# Refining a minibinder against a polyketide cyclase

Target, a polyketide cyclase from unclassified Bacteroidota (possibly one domain of it): MIIESKIGKILRPAEEIYNILSDFRKIGPLLPKEYVKDVTITQDTCSFTAEGAGNMEIKIVNRNPFALIKYTSGSSVPVPFFFWVQLKEAVPGDTRLKLTLKAEIPKMMEFIVKSKIEKALNELVDKISAMQ

Starting minibinder, 70 residues: SLPEPGLSFEEFARELVRRALEERAKTDPAESAEIRAVHGSLDGAAREYARYYLALVGPQVREEYDRYLS

The two are predicted to dock like this:
Amino acid sequence: MIIESKIGKILRPAEEIYNILSDFRKIGPLLPKEYVKDVTITQDTCSFTAEGAGNMEIKIVNRNPFALIKYTSGSSVPVPFFFWVQLKEAVPGDTRLKLTLKAEIPKMMEFIVKSKIEKALNELVDKISAMQ
Amino acid sequence: SLPEPGLSFEEFARELVRRALEERAKTDPAESAEIRAVHGSLDGAAREYARYYLALVGPQVREEYDRYLS
Repeated sequence: MIIESKIGKILRPAEEIYNILSDFRKIGPLLPKEYVKDVTITQDTCSFTAEGAGNMEIKIVNRNPFALIKYTSGSSVPVPFFFWVQLKEAVPGDTRLKLTLKAEIPKMMEFIVKSKIEKALNELVDKISAMQ
Repeated sequence: SLPEPGLSFEEFARELVRRALEERAKTDPAESAEIRAVHGSLDGAAREYARYYLALVGPQVREEYDRYLS
């Protein structure tokens, strides 16, 4: 299953957005605090317990400065995934953002979750756009 | 409809999945039959799939659950 977000428009330099998103120590405000607990963070990794789902880990595995961050799941997660953040400055200080999730799930689950995941990715675009 | 006994968060998520599987069974009976053969029932499938559901959309489920409790 592959799902893309809407294109976000952010009046910030791509470098600024990239520097926040490529460092898990800076992403804390984006975590859904009602859902996660026991959070452990390094620059490149984030581990937590997701309510009802168990242990989760997200790792940064590729970086293309100011343009792309690729994340993957840890080895013992319920759902193996890849996640991409793509950034492109349309003009200086005006950045376009797209998020992509690739997750391996049962086909019947794709039909159940697709619209909810699209909504979640679009809301995440909005949260990233609202970061201070 | 009749009040149900209070569901835990995980039971609530399982029920959401079970209801969604039943809805999909109306449009894909062959896949529904395959799921029943593998898992014994749609409820059995929901027990296994609830972790996937919560891992993917858990924050939304938490919001729905909080409304269910209110």

The site combined a largely nonpolar target helix, bearing M108, M109, F111, I112 and K116, with nearby surfaces around Y35, G52, V79 and P106. Binder helices 1 and 2 leaned against that helix, while helix 3 ran across the site. Binding was never measured; all structures and effects described here came from computational prediction.

Each step was compared with the reference, the best design up to that point, and its replacements were carried forward only if it did better.

## Around target M108 and the P78–V79 loop

Step 1, E31F, replaced a helix 2 glutamate that lay against target M108. It was predicted to make the binder bind better, and the variant became the reference. F31 reached both M108 and F111 of the target, a greasy patch that probably suited a ring better than a carboxylate. Target M108 also exchanged binder partners, leaving L21 and R24 for E34 and Y49.

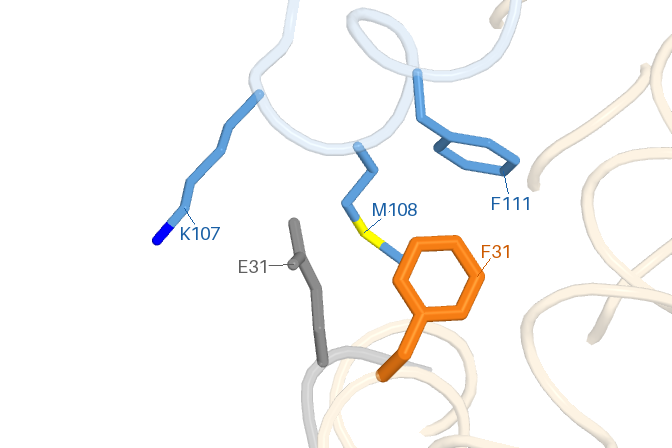
E31F beside target K107, M108 and F111, with the old side chain gray, the new one orange and target residues blue. In every panel, a dashed line is a polar contact in that particular model; only those that persist from model to model count as bonds in the text.

Step 2, R51M, changed a helix 3 arginine that touched target A53 and P78 and hydrogen-bonded to the A53 backbone. With it, the modelled complex seemed more loosely bound. Methionine kept the packing but could not donate the hydrogen bond, the likely cost.

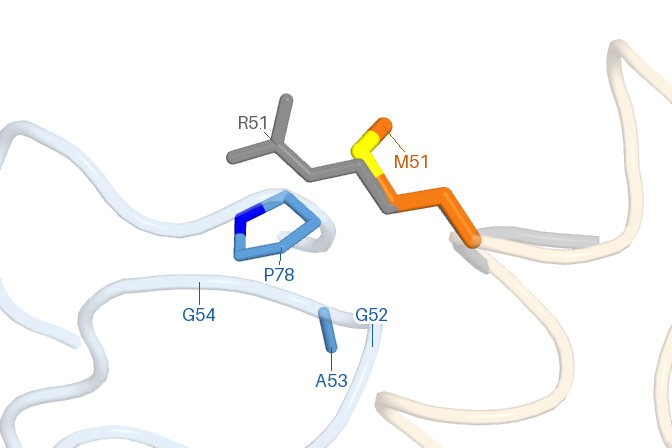
R51M near target G52, A53 and P78.

Step 3, Y52D, replaced a helix 3 tyrosine resting on target V79, P106 and M109. The predicted affinity about equalled that of the reference. Aspartate retained the V79 and M109 contacts, suggesting that the ring contributed little.

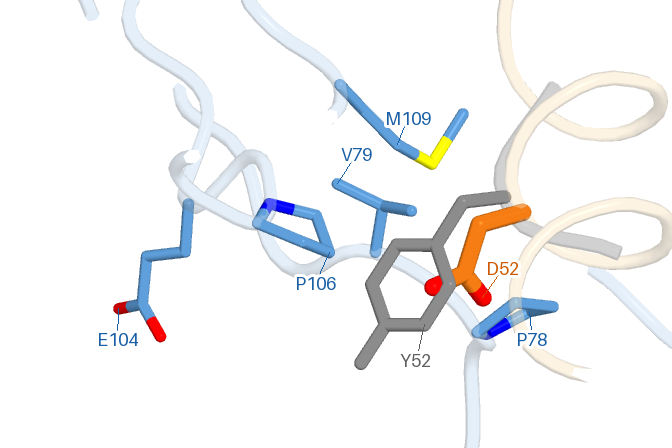
Y52D near target V79, P106 and M109.

## The target helix and its flanks

Step 4 was A20K/L56F/Q60F. Binder A20 had touched target I112, L56 had sat among target V79, I105, V113 and I117, and Q60 had hydrogen-bonded to the target K116 backbone. For this variant, predicted binding deteriorated. F56 reached target L101 and A103, but the hydrogen bond vanished, as did the salt bridge from binder E64 to target K116. The polar losses may have outweighed the new packing, though no replacement was tested alone.

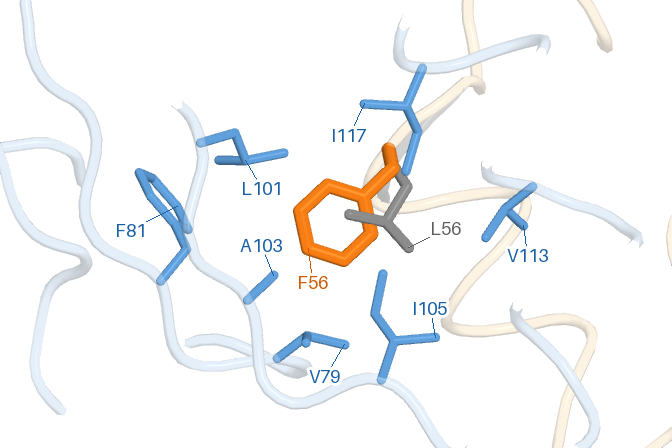
L56F among target V79, L101, A103, I105 and I117.

Step 5, L21I, altered a helix 1 leucine lying on target F111 and I112. When it was applied, binding was expected to weaken. Only the I112 contact remained, probably because isoleucine carries its bulk closer to the backbone.

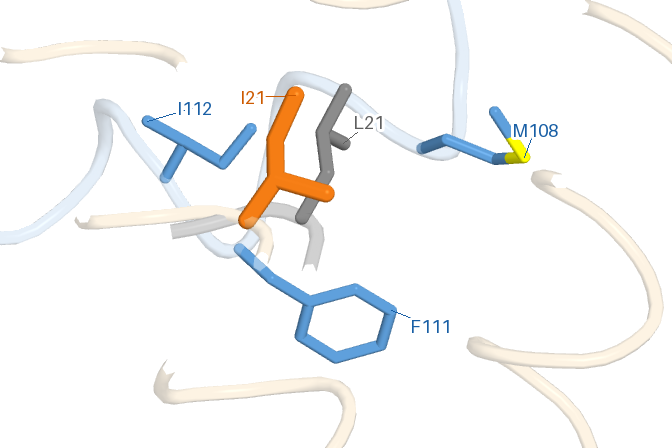
L21I beside target M108, F111 and I112.

Step 6 was F31L/L54Y/P59R. Binder F31 had covered target M108 and F111, L54 had touched target G52 and made a backbone hydrogen bond to target Y35, and P59 had rested on target P32 and Y35. Following these replacements, the modelled complex showed greatly impaired binding. The F111 and P32 contacts and the hydrogen bond disappeared, so the damage may have been spread over separate patches.

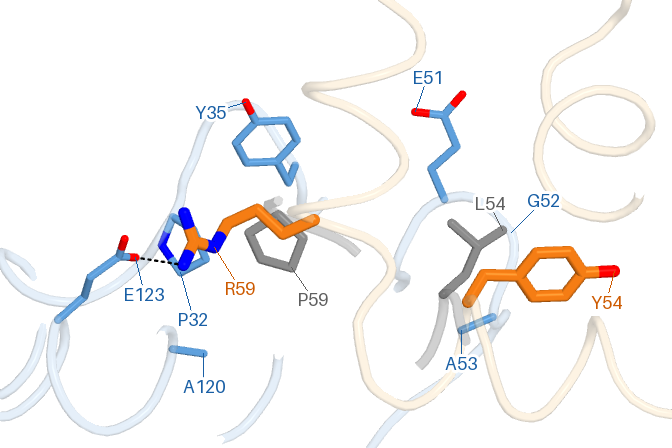
P59R and L54Y near target P32, Y35 and G52.

Step 7, L21A/F31A/Q60F, changed two residues covering target M108, F111 and I112, plus the glutamine bonded to target K116. It was predicted to make the binder bind far worse. The binder could not be placed reliably, so there were no contacts to explain the result.

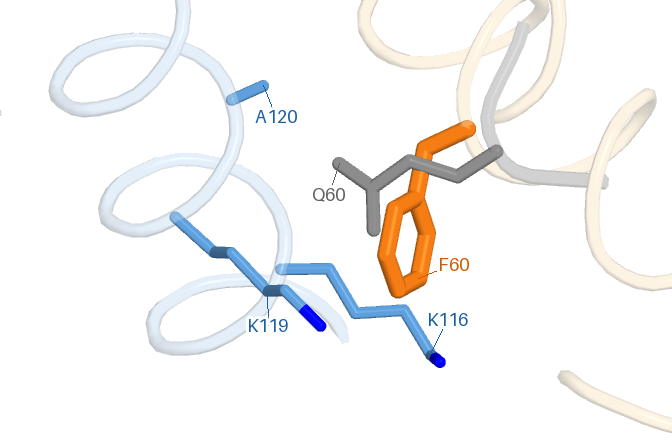
Q60F near target K116, K119 and A120.

Step 8, L21F, again replaced the leucine on target F111 and I112. With it, the modelled complex seemed more tightly bound, and L21F joined E31F in the reference. F21 spanned target M108, M109, F111 and I112, and binder H39 also met M108. The ring probably filled nonpolar space that leucine covered only partly, and isoleucine less still.

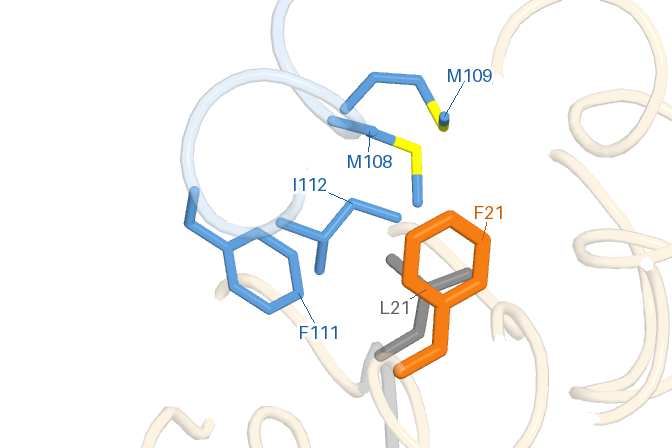
L21F among target M108, M109, F111 and I112.

## The target loops at G52 and V79

Step 9, E10Q, neutralized a helix 1 glutamate lying against target G52. The computed affinity roughly matched that of the reference. Glutamine made the same contact, which apparently did not depend on charge.

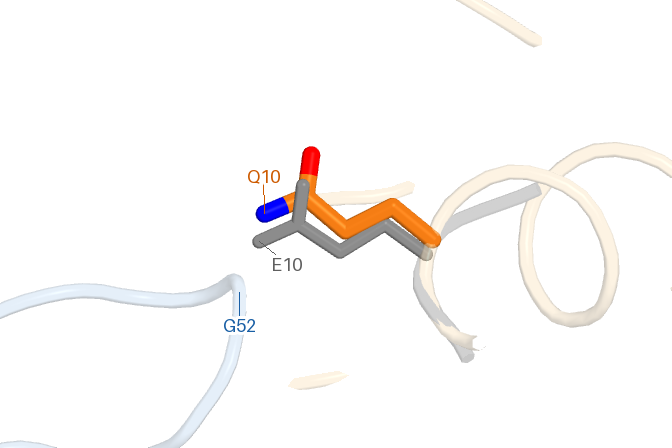
E10Q beside target G52.

Step 10, Y52V, replaced the tyrosine that now touched target P78, V79 and P106. For this variant, predicted binding stayed about the same, so the reference kept Y52. Valine traded target P78 for M109, again suggesting that a large side chain was optional here.

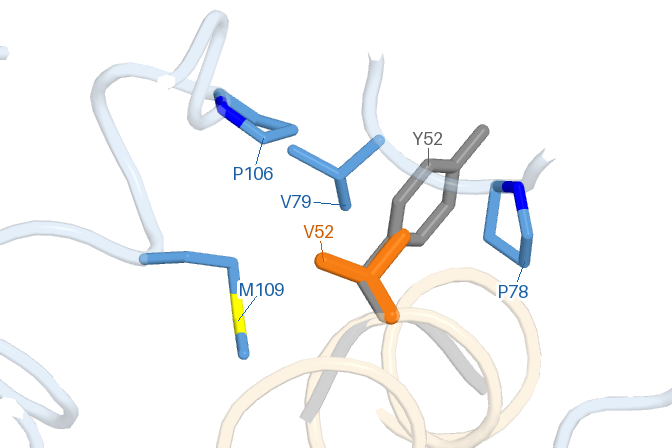
Y52V among target P78, V79, P106 and M109.

## The nonpolar face around target M109 and I112

Step 11 was A20M/F21V/Q60H. Binder A20 had touched target I112, F21 had spanned the target patch from M108 to I112, and Q60 had bonded to target K116. When these were applied, binding was expected to weaken sharply. M20 kept its contact, but V21 and H60 only grazed the target, and binder R51 lost its hydrogen bond. Shrinking residue 21 plausibly contributed, although its effect was not isolated.

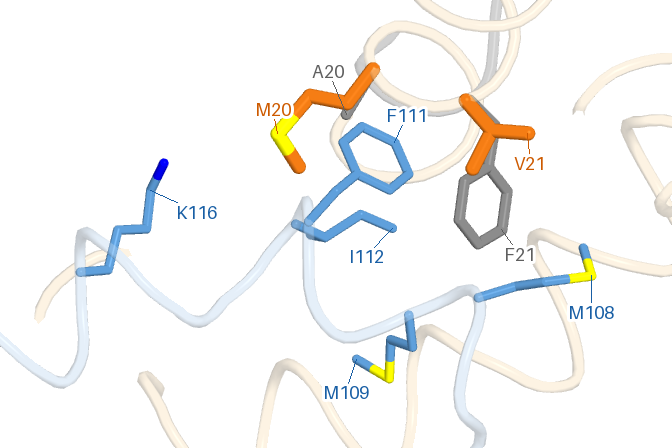
F21V and A20M near target M108, M109, F111 and I112.

Step 12 was F9K/I35M/Y53Q. Binder F9 had touched target E51, I35 had met target M108, and Y53 had lain across target M109, I112, V113 and K116. Following the change, predicted binding was severely impaired. No dependable bound arrangement emerged, so blaming the loss of Y53's broad packing would be only a guess.

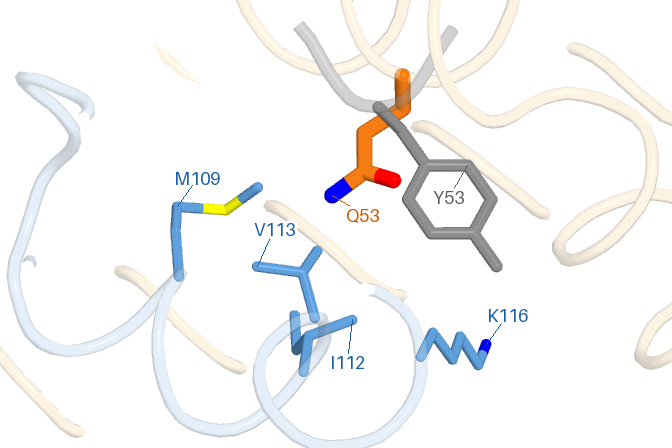
Y53Q among target M109, I112, V113 and K116.

Step 13 was E34L/Y49V/G58I. Binder E34 had touched target M108, Y49 had covered target P106, M108 and M109, and G58 had just brushed target Y35. The combination was predicted to make the binder bind much worse. Its position on the target was too uncertain to reveal why.

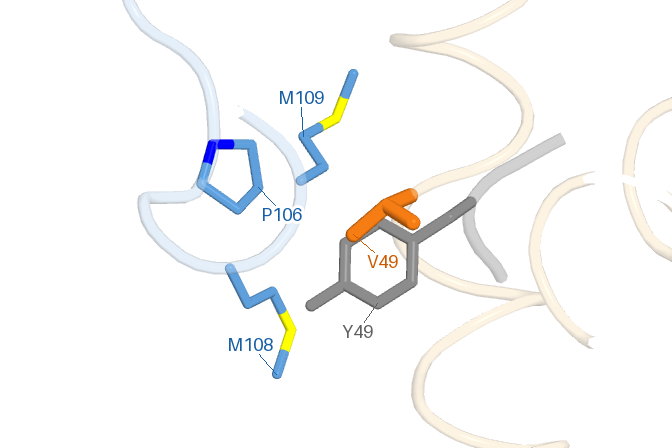
Y49V beside target P106, M108 and M109.

Step 14, F21S, replaced the ring spanning target M108, M109, F111 and I112. With it, the modelled complex seemed far more loosely bound. Serine kept only a glancing contact with target I112. Alongside L21I and L21F, this suggested that position 21 contributed according to how much of the nonpolar patch it covered.

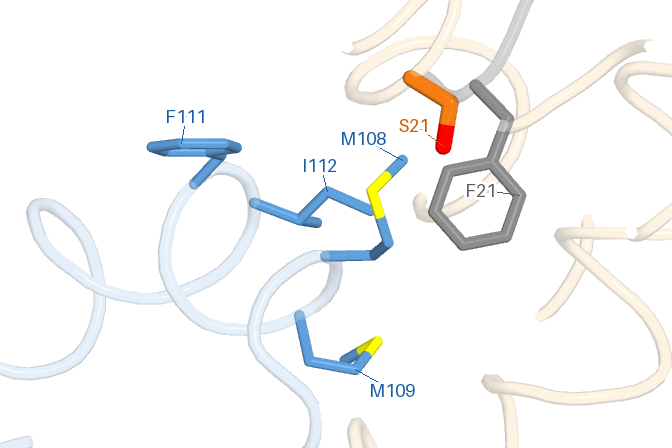
F21S beside target M108, M109, F111 and I112.

## Along binder helix 3 and the edges of the site

Step 15 was E34A/L54Y/L56M. Binder E34 had touched target M108, L54 had made its backbone hydrogen bond to target Y35, and L56 had met target V79, I105 and V113. The predicted affinity trailed that of the reference by a wide margin. The new methionine reached target A103 and I117, but A34 made no lasting contact, and binder residues 51 and 54 lost their hydrogen bonds. Both variants containing L54Y had lost the Y35 bond, making that replacement a suspect but not a proven cause.

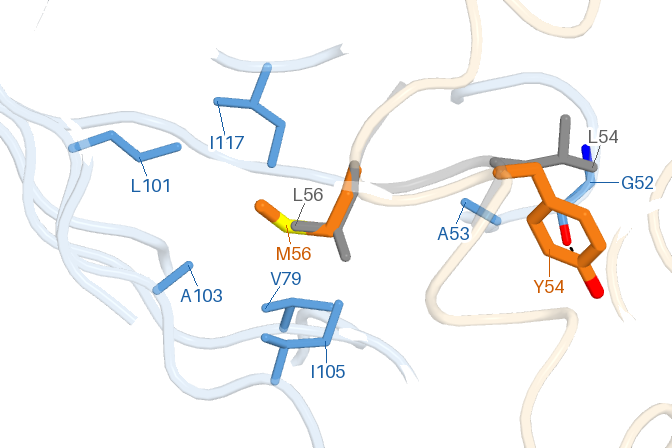
L56M and L54Y near target G52, A53, V79, A103 and I105.

Step 16, Y49T, replaced the helix 3 tyrosine covering target P106, M108 and M109. For this variant, predicted binding deteriorated greatly. Threonine reached only M109, and binder F21 lost its own contact with that residue. The tyrosine probably both covered the target and supported the packing around F21.

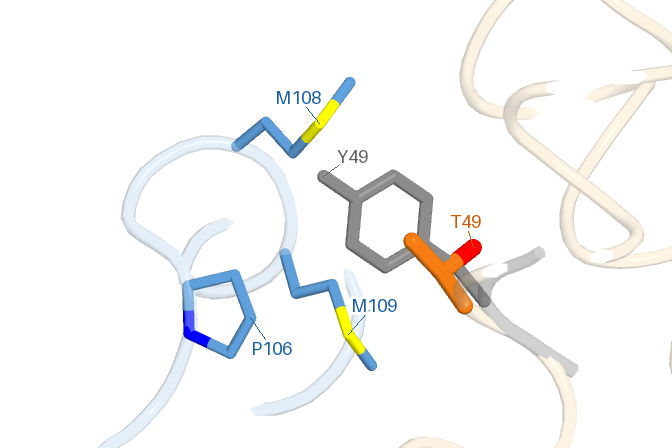
Y49T beside target P106, M108 and M109.

Step 17, L56I, altered the leucine among target V79, I105 and V113. When it was applied, binding was expected to remain essentially unchanged. Isoleucine kept those partners and added target I117. The pocket apparently accepted either isomer, and the extra contact brought no clear benefit.

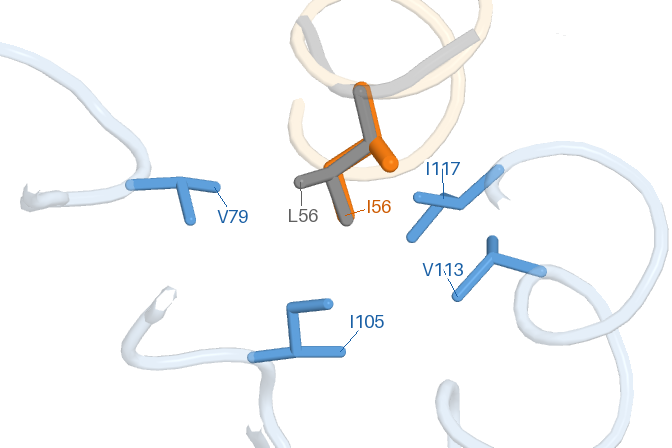
L56I among target V79, I105, V113 and I117.

Step 18, E10R, reversed the charge of the residue against target G52. Following it, the modelled complex showed much the same binding. Arginine kept the contact, as glutamine had, further suggesting that charge mattered little here.

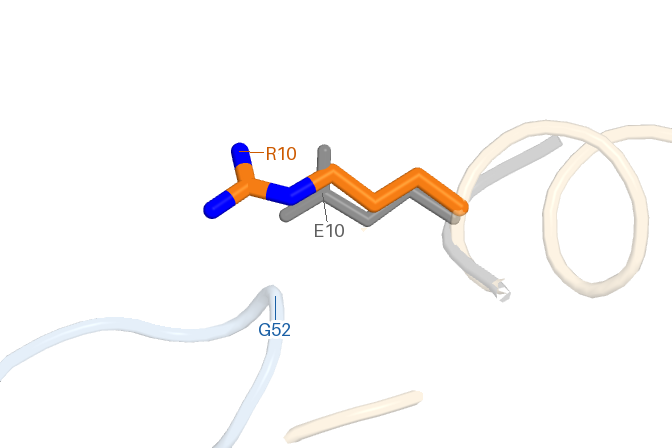
E10R beside target G52.

Step 19 was P3F/I35V/Y52V. Binder P3, in a loop, had no consistent target partner, I35 had touched target M108, and Y52 had rested on target P78, V79 and P106. The combination was predicted to make the binder bind better, and all three replacements were kept. F3 still lacked a stable partner, V35 only skimmed target M108, and V52 traded target P78 for M109. These contacts did not explain the gain, and Y52V alone had been about neutral.

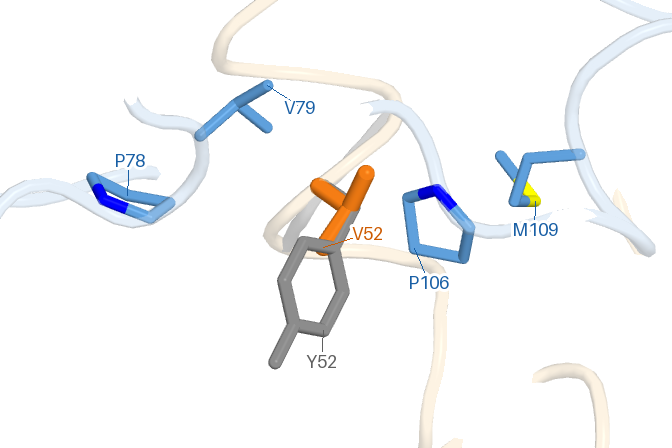
Y52V near target P78, V79, P106 and M109.

## The whole interface

The best design carried P3F/L21F/E31F/I35V/Y52V. It was predicted to bind far better than the starting design, and its interface was modelled with confidence.

Final sequence: SLFEPGLSFEEFARELVRRAFEERAKTDPAFSAEVRAVHGSLDGAAREYARVYLALVGPQVREEYDRYLS

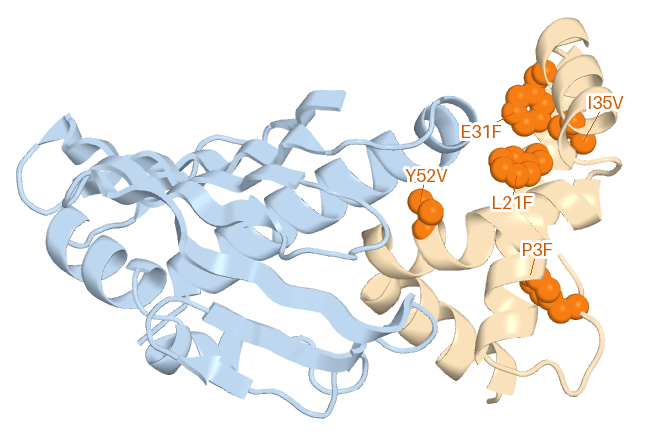
The final complex, with the target pale blue, the binder pale orange and side chains differing from the start as orange spheres.

Above all, the predictions favored aromatic coverage of target M108, M109, F111 and I112. Single replacements supported phenylalanine at binder positions 21 and 31 and tyrosine at 49. Binder Y53 lay on the same helix, though it was never changed alone. Beside this patch, either leucine or isoleucine suited binder position 56.

The favored designs also kept their polar anchors, most clearly binder R51 with its hydrogen bond to the target A53 backbone. The links from binder L54 to target Y35, and from binder Q60 and E64 to target K116, looked worth preserving, although that evidence came only from combined replacements. Binder positions 10 and 52 tolerated quite different side chains. The changes to avoid, by these predictions, were small or β-branched residues at binder positions 21 and 49, and nonpolar replacements that give up a hydrogen bond to the target backbone.